# A minibinder on the helices of sponge RYK

The target, tyrosine-protein kinase transforming protein RYK from Geodia barretti (possibly just one domain of it): MPFMSNGCVLEFVKHHKDELLCINATAPQVISAKKTLLNICHQISKGMEYLAMQKFVHRDLAARNCMIDRNGEIKVADFGLTEDMYGTNYFRRRKSVTGSEEKVPLRWMAAESIEKDIYTEATDVWSFGVTVWEIFTCGRIPYTGIPAMGLLKELQRGQRLERPDNEACLDEV

The starting design, a 77-residue minibinder: NIERFIRMMNEFQREIRRIMKRRDDDDSGGRRRSIFRLVRRFFERAMRMVSDDDNDDIAIPYFRMFIRRVIRLLRRQ

The site is mostly helical. Binder helix 2 runs along the target's K34 to E49, with binder F36 and F43 also reaching target F128. Binder helix 3 crosses the target's A122 to F136 and meets its loop at R160 to P164. Every structure here is computed, and every effect on binding comes from a calculated assessment of the interface, not an experiment. Changes are always made in the binder.

## The rim of the site

The variant with D to P at position 53 and P to D at position 61 is predicted to preserve affinity. Position 53, in the binder's loop, has no lasting contact with the target as either residue. In helix 3, the proline only grazes target R163, and the aspartate finds no partner as the binder shifts. Little is at stake in this arrangement, and the starting design stays.

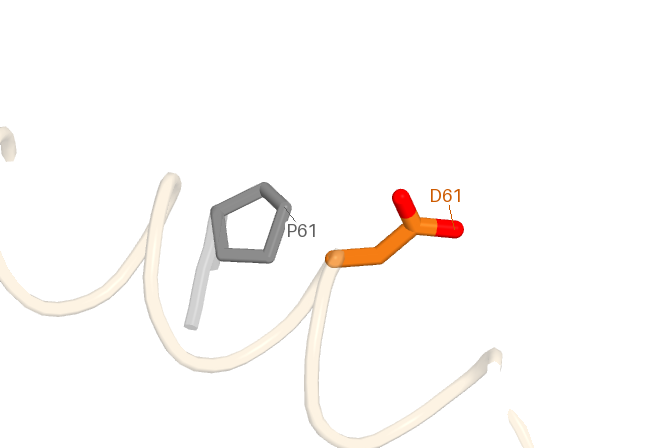
P to D at position 61, with the old binder laid onto the new pose and no target residue near enough to draw; close-ups show old side chains in gray, new ones in orange and target residues in blue. The close-ups each come from a single predicted structure, whose polar contacts are dashed; the text goes by what most predictions agree on, which may be fewer bonds.

When E to Y at position 44 is introduced, predicted binding holds steady. Both side chains lie against target H42 from helix 2. The binder moves, so that its L74 gains target V125 while its M47 loses H42. The ring seems to offer no net advantage, and is not kept.

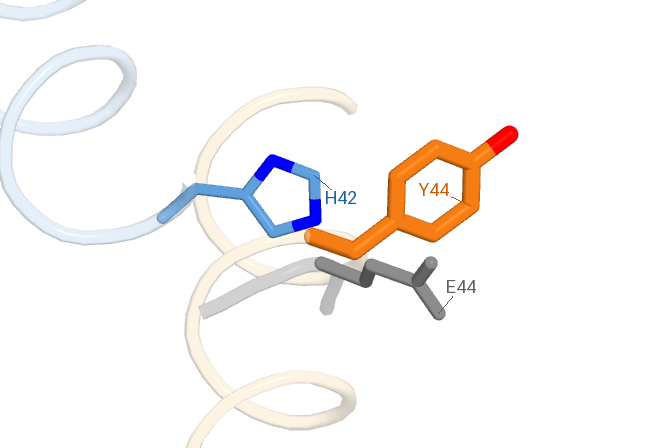
E to Y at position 44, with target H42.

Take E to S at position 44 with R to L at position 72. Predicted binding is about the same, so neither is kept. Serine still touches target H42, and position 72, in helix 3, makes no regular contact before or after. With acidic, aromatic and small polar residues all accepted, position 44 looks permissive.

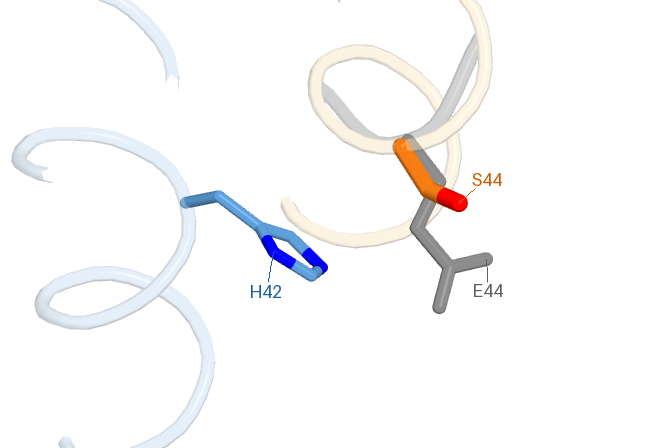
E to S at position 44, with target H42.

## The phenylalanines and their neighbors

With R to Q at position 40 and F to W at position 43, the binder's predicted hold is far weaker. The variant cannot be placed reliably, so only the old contacts guide us. Binder R40 forms a salt bridge with target E49, while F43 sits among target L38, C41, H42, F128 and V132. Glutamine gives up the charge and tryptophan may crowd the pocket; either could be responsible.

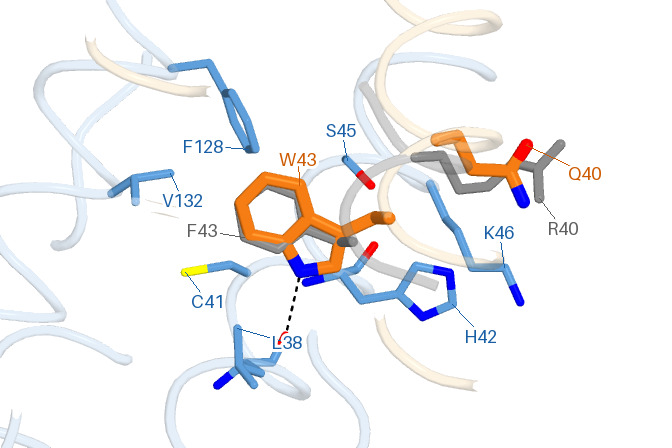
F to W at position 43 and R to Q at position 40, with target L38, C41, H42, S45, K46, F128 and V132.

By the model's reckoning, F to K at position 43 alone makes a far weaker binder. Again the docking is uncertain, but this time the position is isolated. Lysine would put a charge among largely nonpolar target residues, with no acid to pair with, and its thin chain is presumably a poor substitute for the ring.

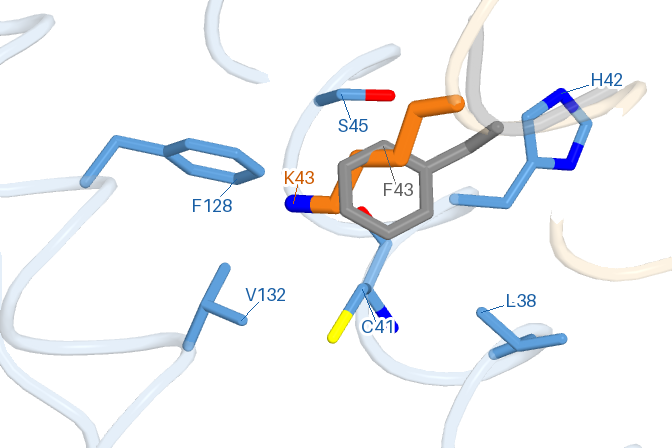
F to K at position 43, with the variant laid onto the earlier design's pose beside target L38, C41, H42, S45, F128 and V132.

For F to Q at position 63, the computed outlook is neutral. This helix 3 phenylalanine rests on target V132, whereas glutamine just brushes target F136 and L170. The binder resettles, and its R23 picks up a salt bridge with target E121, which may compensate. This ring seems much less critical than F43, though the starting design remains the best so far.

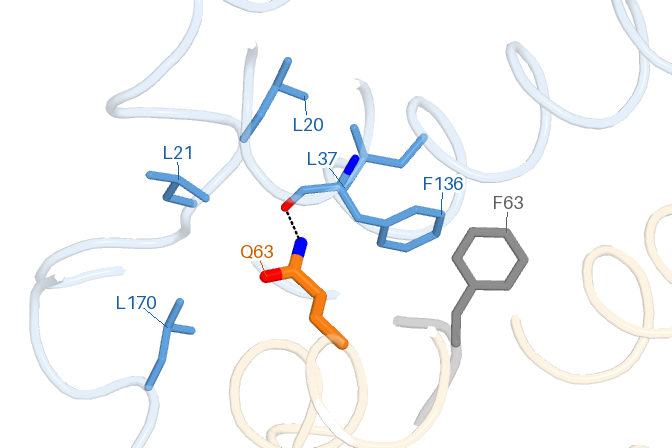
F to Q at position 63, with the old binder laid onto the new pose beside target L20, L21, L37, F136 and L170.

The variant with I to V at position 35 and I to Q at position 71 comes out as affinity-preserving in the calculation, and is not kept. In helix 2, the shorter valine loses target A122 but retains V125 and the backbone hydrogen bond to target E121. In helix 3, glutamine leans on target W126 as isoleucine does, so that contact apparently accepts a polar residue.

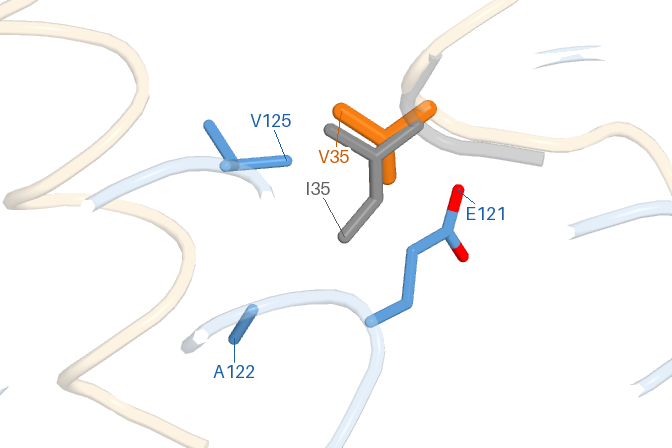
I to V at position 35, with target E121, A122 and V125.

When F to Y at position 36 is introduced, predicted binding declines sharply. No dependable placement emerges. The phenylalanine is surrounded by target M48, E49, E121, D124, V125 and F128, and tyrosine adds only a hydroxyl. I infer a snug pocket with no room for that group, or no suitably placed partner for it.

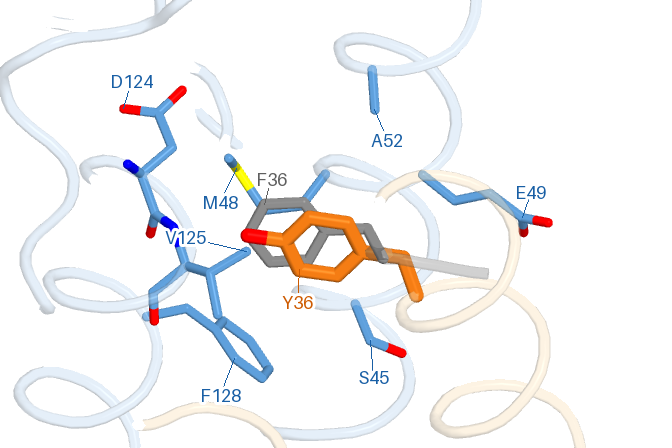
F to Y at position 36, with target S45, M48, E49, A52, D124, V125 and F128.

Now consider F to Y at position 36 with S to H at position 51 and R to V at position 64. The combination is predicted to hurt binding. Binder S51 has only a glancing contact with target K35, but R64 hydrogen-bonds to the backbone of target L161, which a valine side chain cannot do. The tyrosine could account for the loss; with the placement again unreliable, the contacts cannot say why it is milder here.

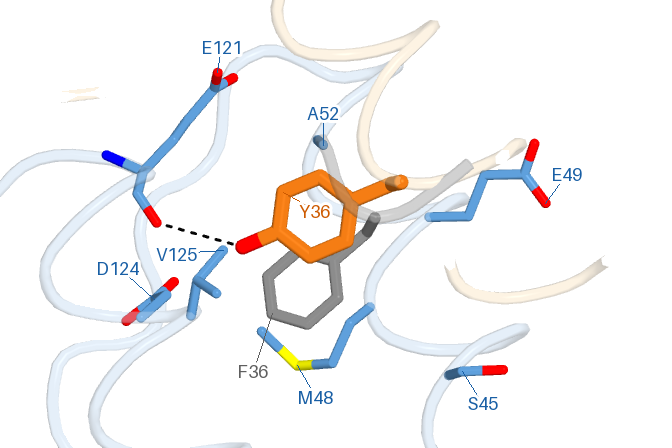
F to Y at position 36, with target S45, M48, E49, A52, E121, D124 and V125.

## Around target E121, W126 and R163

With I to R at position 2, R to A at position 33 and I to N at position 71, the predicted hold is stronger. In helix 1, the new arginine reaches target L170, where isoleucine has no partner. Position 33 has no stable contact either way, and asparagine stays against target W126. The binder also shifts, pairing its R23 with target E121 and bringing its M65 onto target V173. No single change can take the credit, and all three go forward in the best design so far.

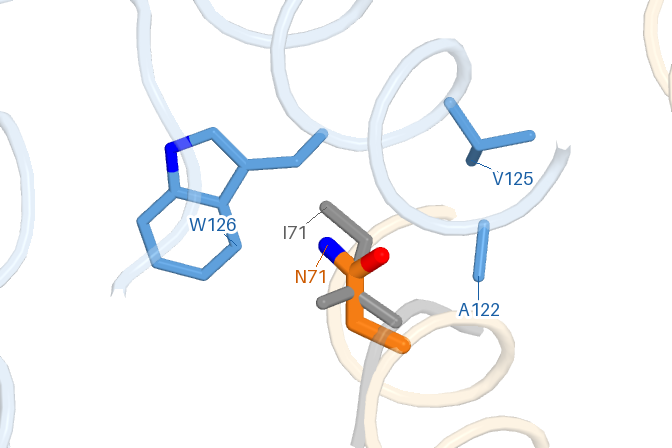
I to N at position 71, with target A122, V125 and W126.

The model rates F to L at position 36, R to K at position 40 and M to P at position 47 as making a far weaker binder. It gives no trustworthy placement, and all three changes are suspect. Leucine may underfill the phenylalanine's pocket, and lysine keeps the charge but has less reach toward target E49. Proline removes the methionine lying across target L38, N39 and H42, and probably distorts helix 2.

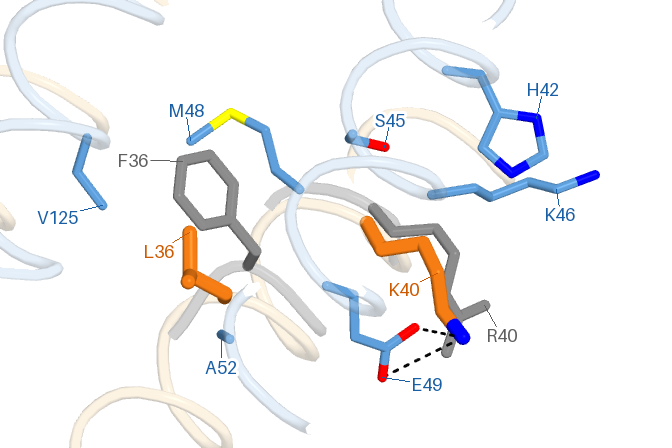
F to L at position 36 and R to K at position 40, with target H42, S45, K46, M48, E49, A52 and V125.

For R to S at position 32 with P to D at position 61, the computed outlook is positive. The arginine only skims target K55, a like charge; serine lies against target E121 and makes a backbone hydrogen bond to it. Binder R31 replaces R23 as the salt-bridge partner of E121, binder S34 and I35 lose their hydrogen bonds to it, and binder A33 settles onto target A52 and M53.

Position 61 trades a contact with target C169 for a salt bridge with target R163. The same aspartate has no partner in the first variant, so its value may depend on how the binder sits. Both changes are carried forward.

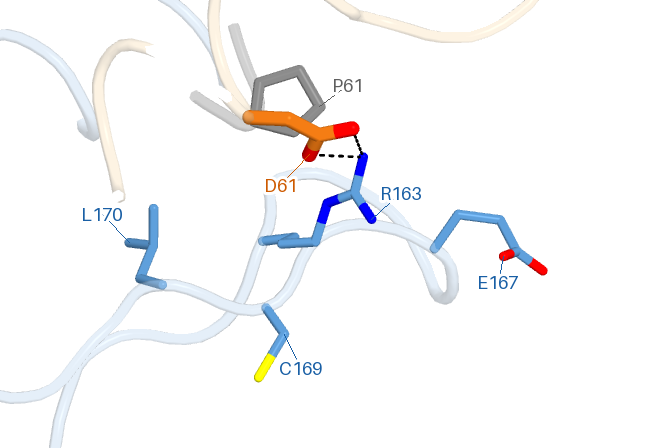
P to D at position 61, with target R163, E167, C169 and L170.

## Along helices 2 and 3 and the loop between them

The variant with R to H at position 40 and F to Y at position 43 is predicted to lower affinity greatly. Histidine touches target H42 and K46 but forms no salt bridge with E49. Tyrosine loses target C41 and F128 and meets N39 instead, as though its hydroxyl keeps it out of the pocket. The binder shifts, and its A46 and M47 lose contacts too. The two changes cannot be separated.

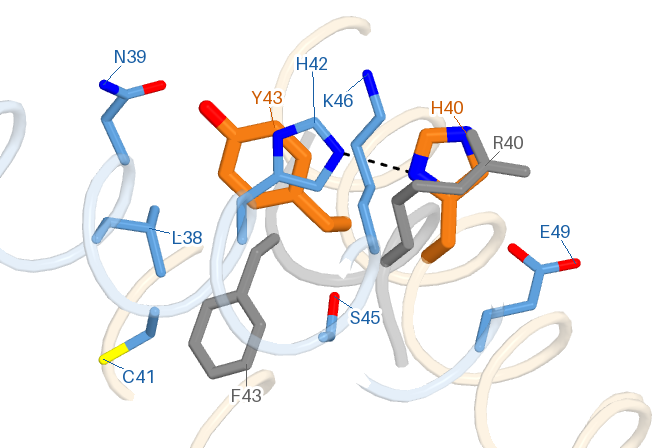
F to Y at position 43 and R to H at position 40, with target L38, N39, C41, H42, S45, K46 and E49.

When A to W at position 33 and N to M at position 71 enter the best design so far, predicted binding declines. Methionine contacts target W126 more firmly than asparagine, but tryptophan gives up the alanine's place against target A52 and M53. Binder R31 and S32 release target E121, which returns to binder S34 and I35. Bulk at position 33 may be undoing the newer arrangement, although it is not tested alone.

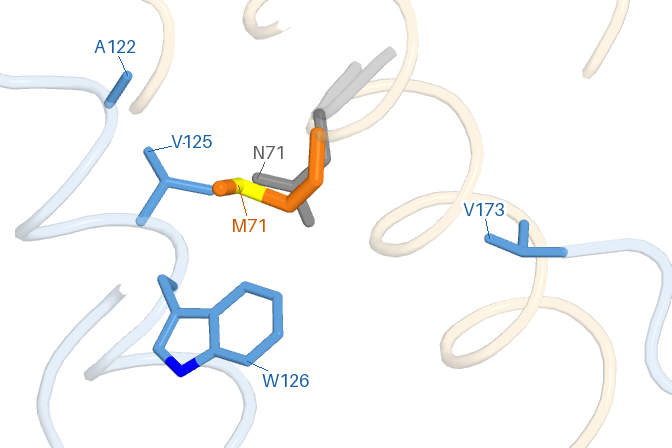
N to M at position 71, with target A122, V125, W126 and V173.

Take D to R at position 56 with D to E at position 57. The pair is predicted to hurt binding badly. Both loop aspartates lightly touch target K34; afterward, arginine grazes target V30 and glutamate has no consistent partner. Helix 3 also loses contacts with target P164, F128 and V125. Reversing a charge near K34 may be costly, but such faint loop contacts hardly explain so large a drop.

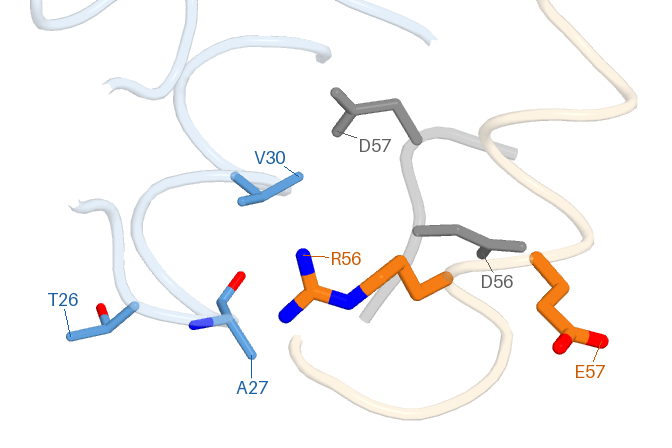
D to R at position 56 and D to E at position 57, with the old binder laid onto the new pose beside target T26, A27 and V30.

With A to E at position 46, R to I at position 64 and R to L at position 68, the predicted hold is weaker. Glutamate brings bulk and charge against the nonpolar target L38. Isoleucine gains target P164, but leucine forfeits the salt bridge that binder R68 makes with target D171 at this stage. Either the glutamate or the lost arginines could explain the result.

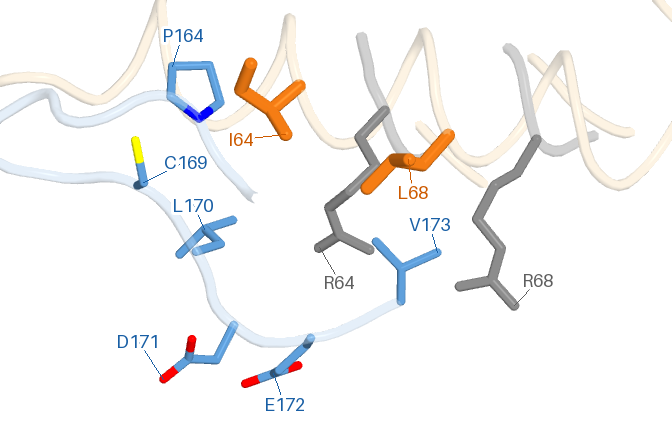
R to I at position 64 and R to L at position 68, with target P164, C169, L170, D171, E172 and V173.

By the model's reckoning, A to V at position 46 alone gives a weaker binder. Valine still meets target L38, but binder V39, V50 and I67 lose target S45, I31 and V125 respectively. The losses at V39 and I67 also appear with glutamate here, suggesting that a side chain larger than alanine props the helices apart.

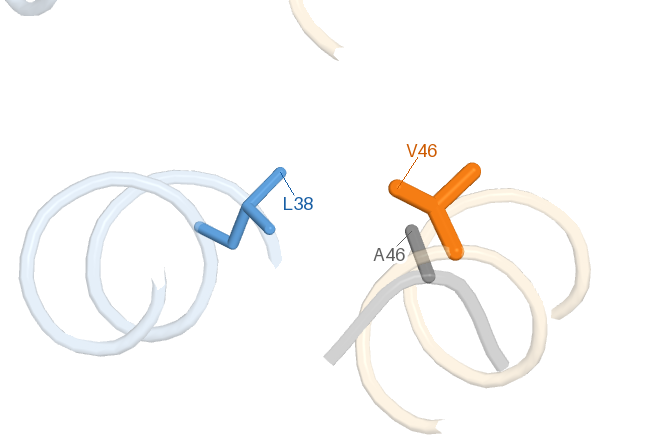
A to V at position 46, with target L38.

For M to I at position 47, the computed outlook is positive. Isoleucine keeps target L38 and N39 and lets go of H42. Binder F43 regains target V132, and binder R68 meets target R160 and hydrogen-bonds to the backbone of L161, although binder R31 loses its salt bridge with target E121. The more compact side chain plausibly lets both helices seat better, and it is kept.

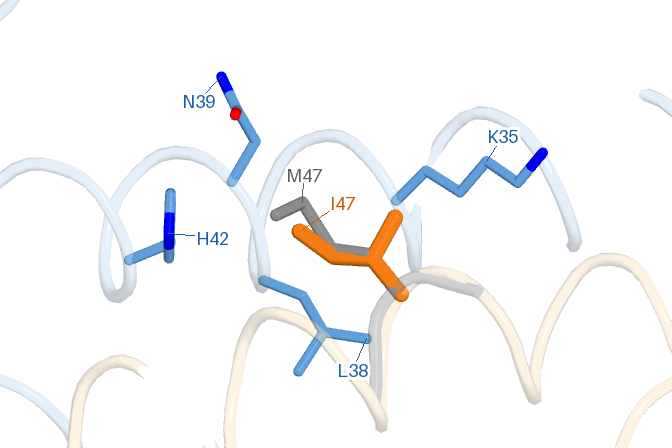
M to I at position 47, with target K35, L38, N39 and H42.

## What the target wants

That last variant is the best overall, with a confidently modelled interface and far better predicted binding than the start. It carries R2, S32, A33, I47, D61 and N71.

Its sequence: NRERFIRMMNEFQREIRRIMKRRDDDDSGGRSASIFRLVRRFFERAIRMVSDDDNDDIAIDYFRMFIRRVNRLLRRQ

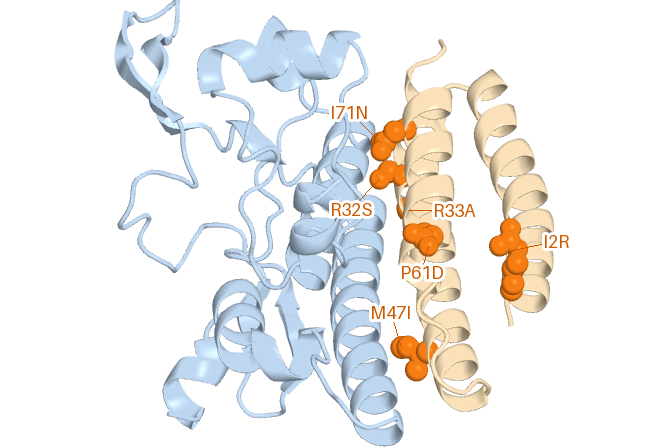
The final complex, with the target in pale blue, the binder in pale orange and side chains that differ from the start as orange spheres.

The predictions favor two phenylalanines anchoring binder helix 2: F36 against target M48, V125 and F128, and F43 against target L38, C41, H42, F128 and V132. Every variant replacing either fares worse. Beside target L38, they favor alanine at binder position 46 and isoleucine at 47. Small residues at binder positions 32 and 33 appear to suit target E121, A52 and M53, though neither is tested alone.

Around this core, the favored design matches charges: binder R37 and R40 with target E49, binder D61 with target R163, and binder R75 with target E112. Binder R64 and R68 hydrogen-bond to the backbone of target L161. These roles rest on modelled contacts and combined changes, so they are less certain. Binder positions 44, 63 and 72 look more forgiving.

The predictions argue against a hydroxyl on the ring at binder position 36, a charge at 43 and extra bulk at 46. More tentatively, they discourage larger rings at 43, tryptophan at 33, proline within helix 2 and disturbing the loop aspartates near target K34.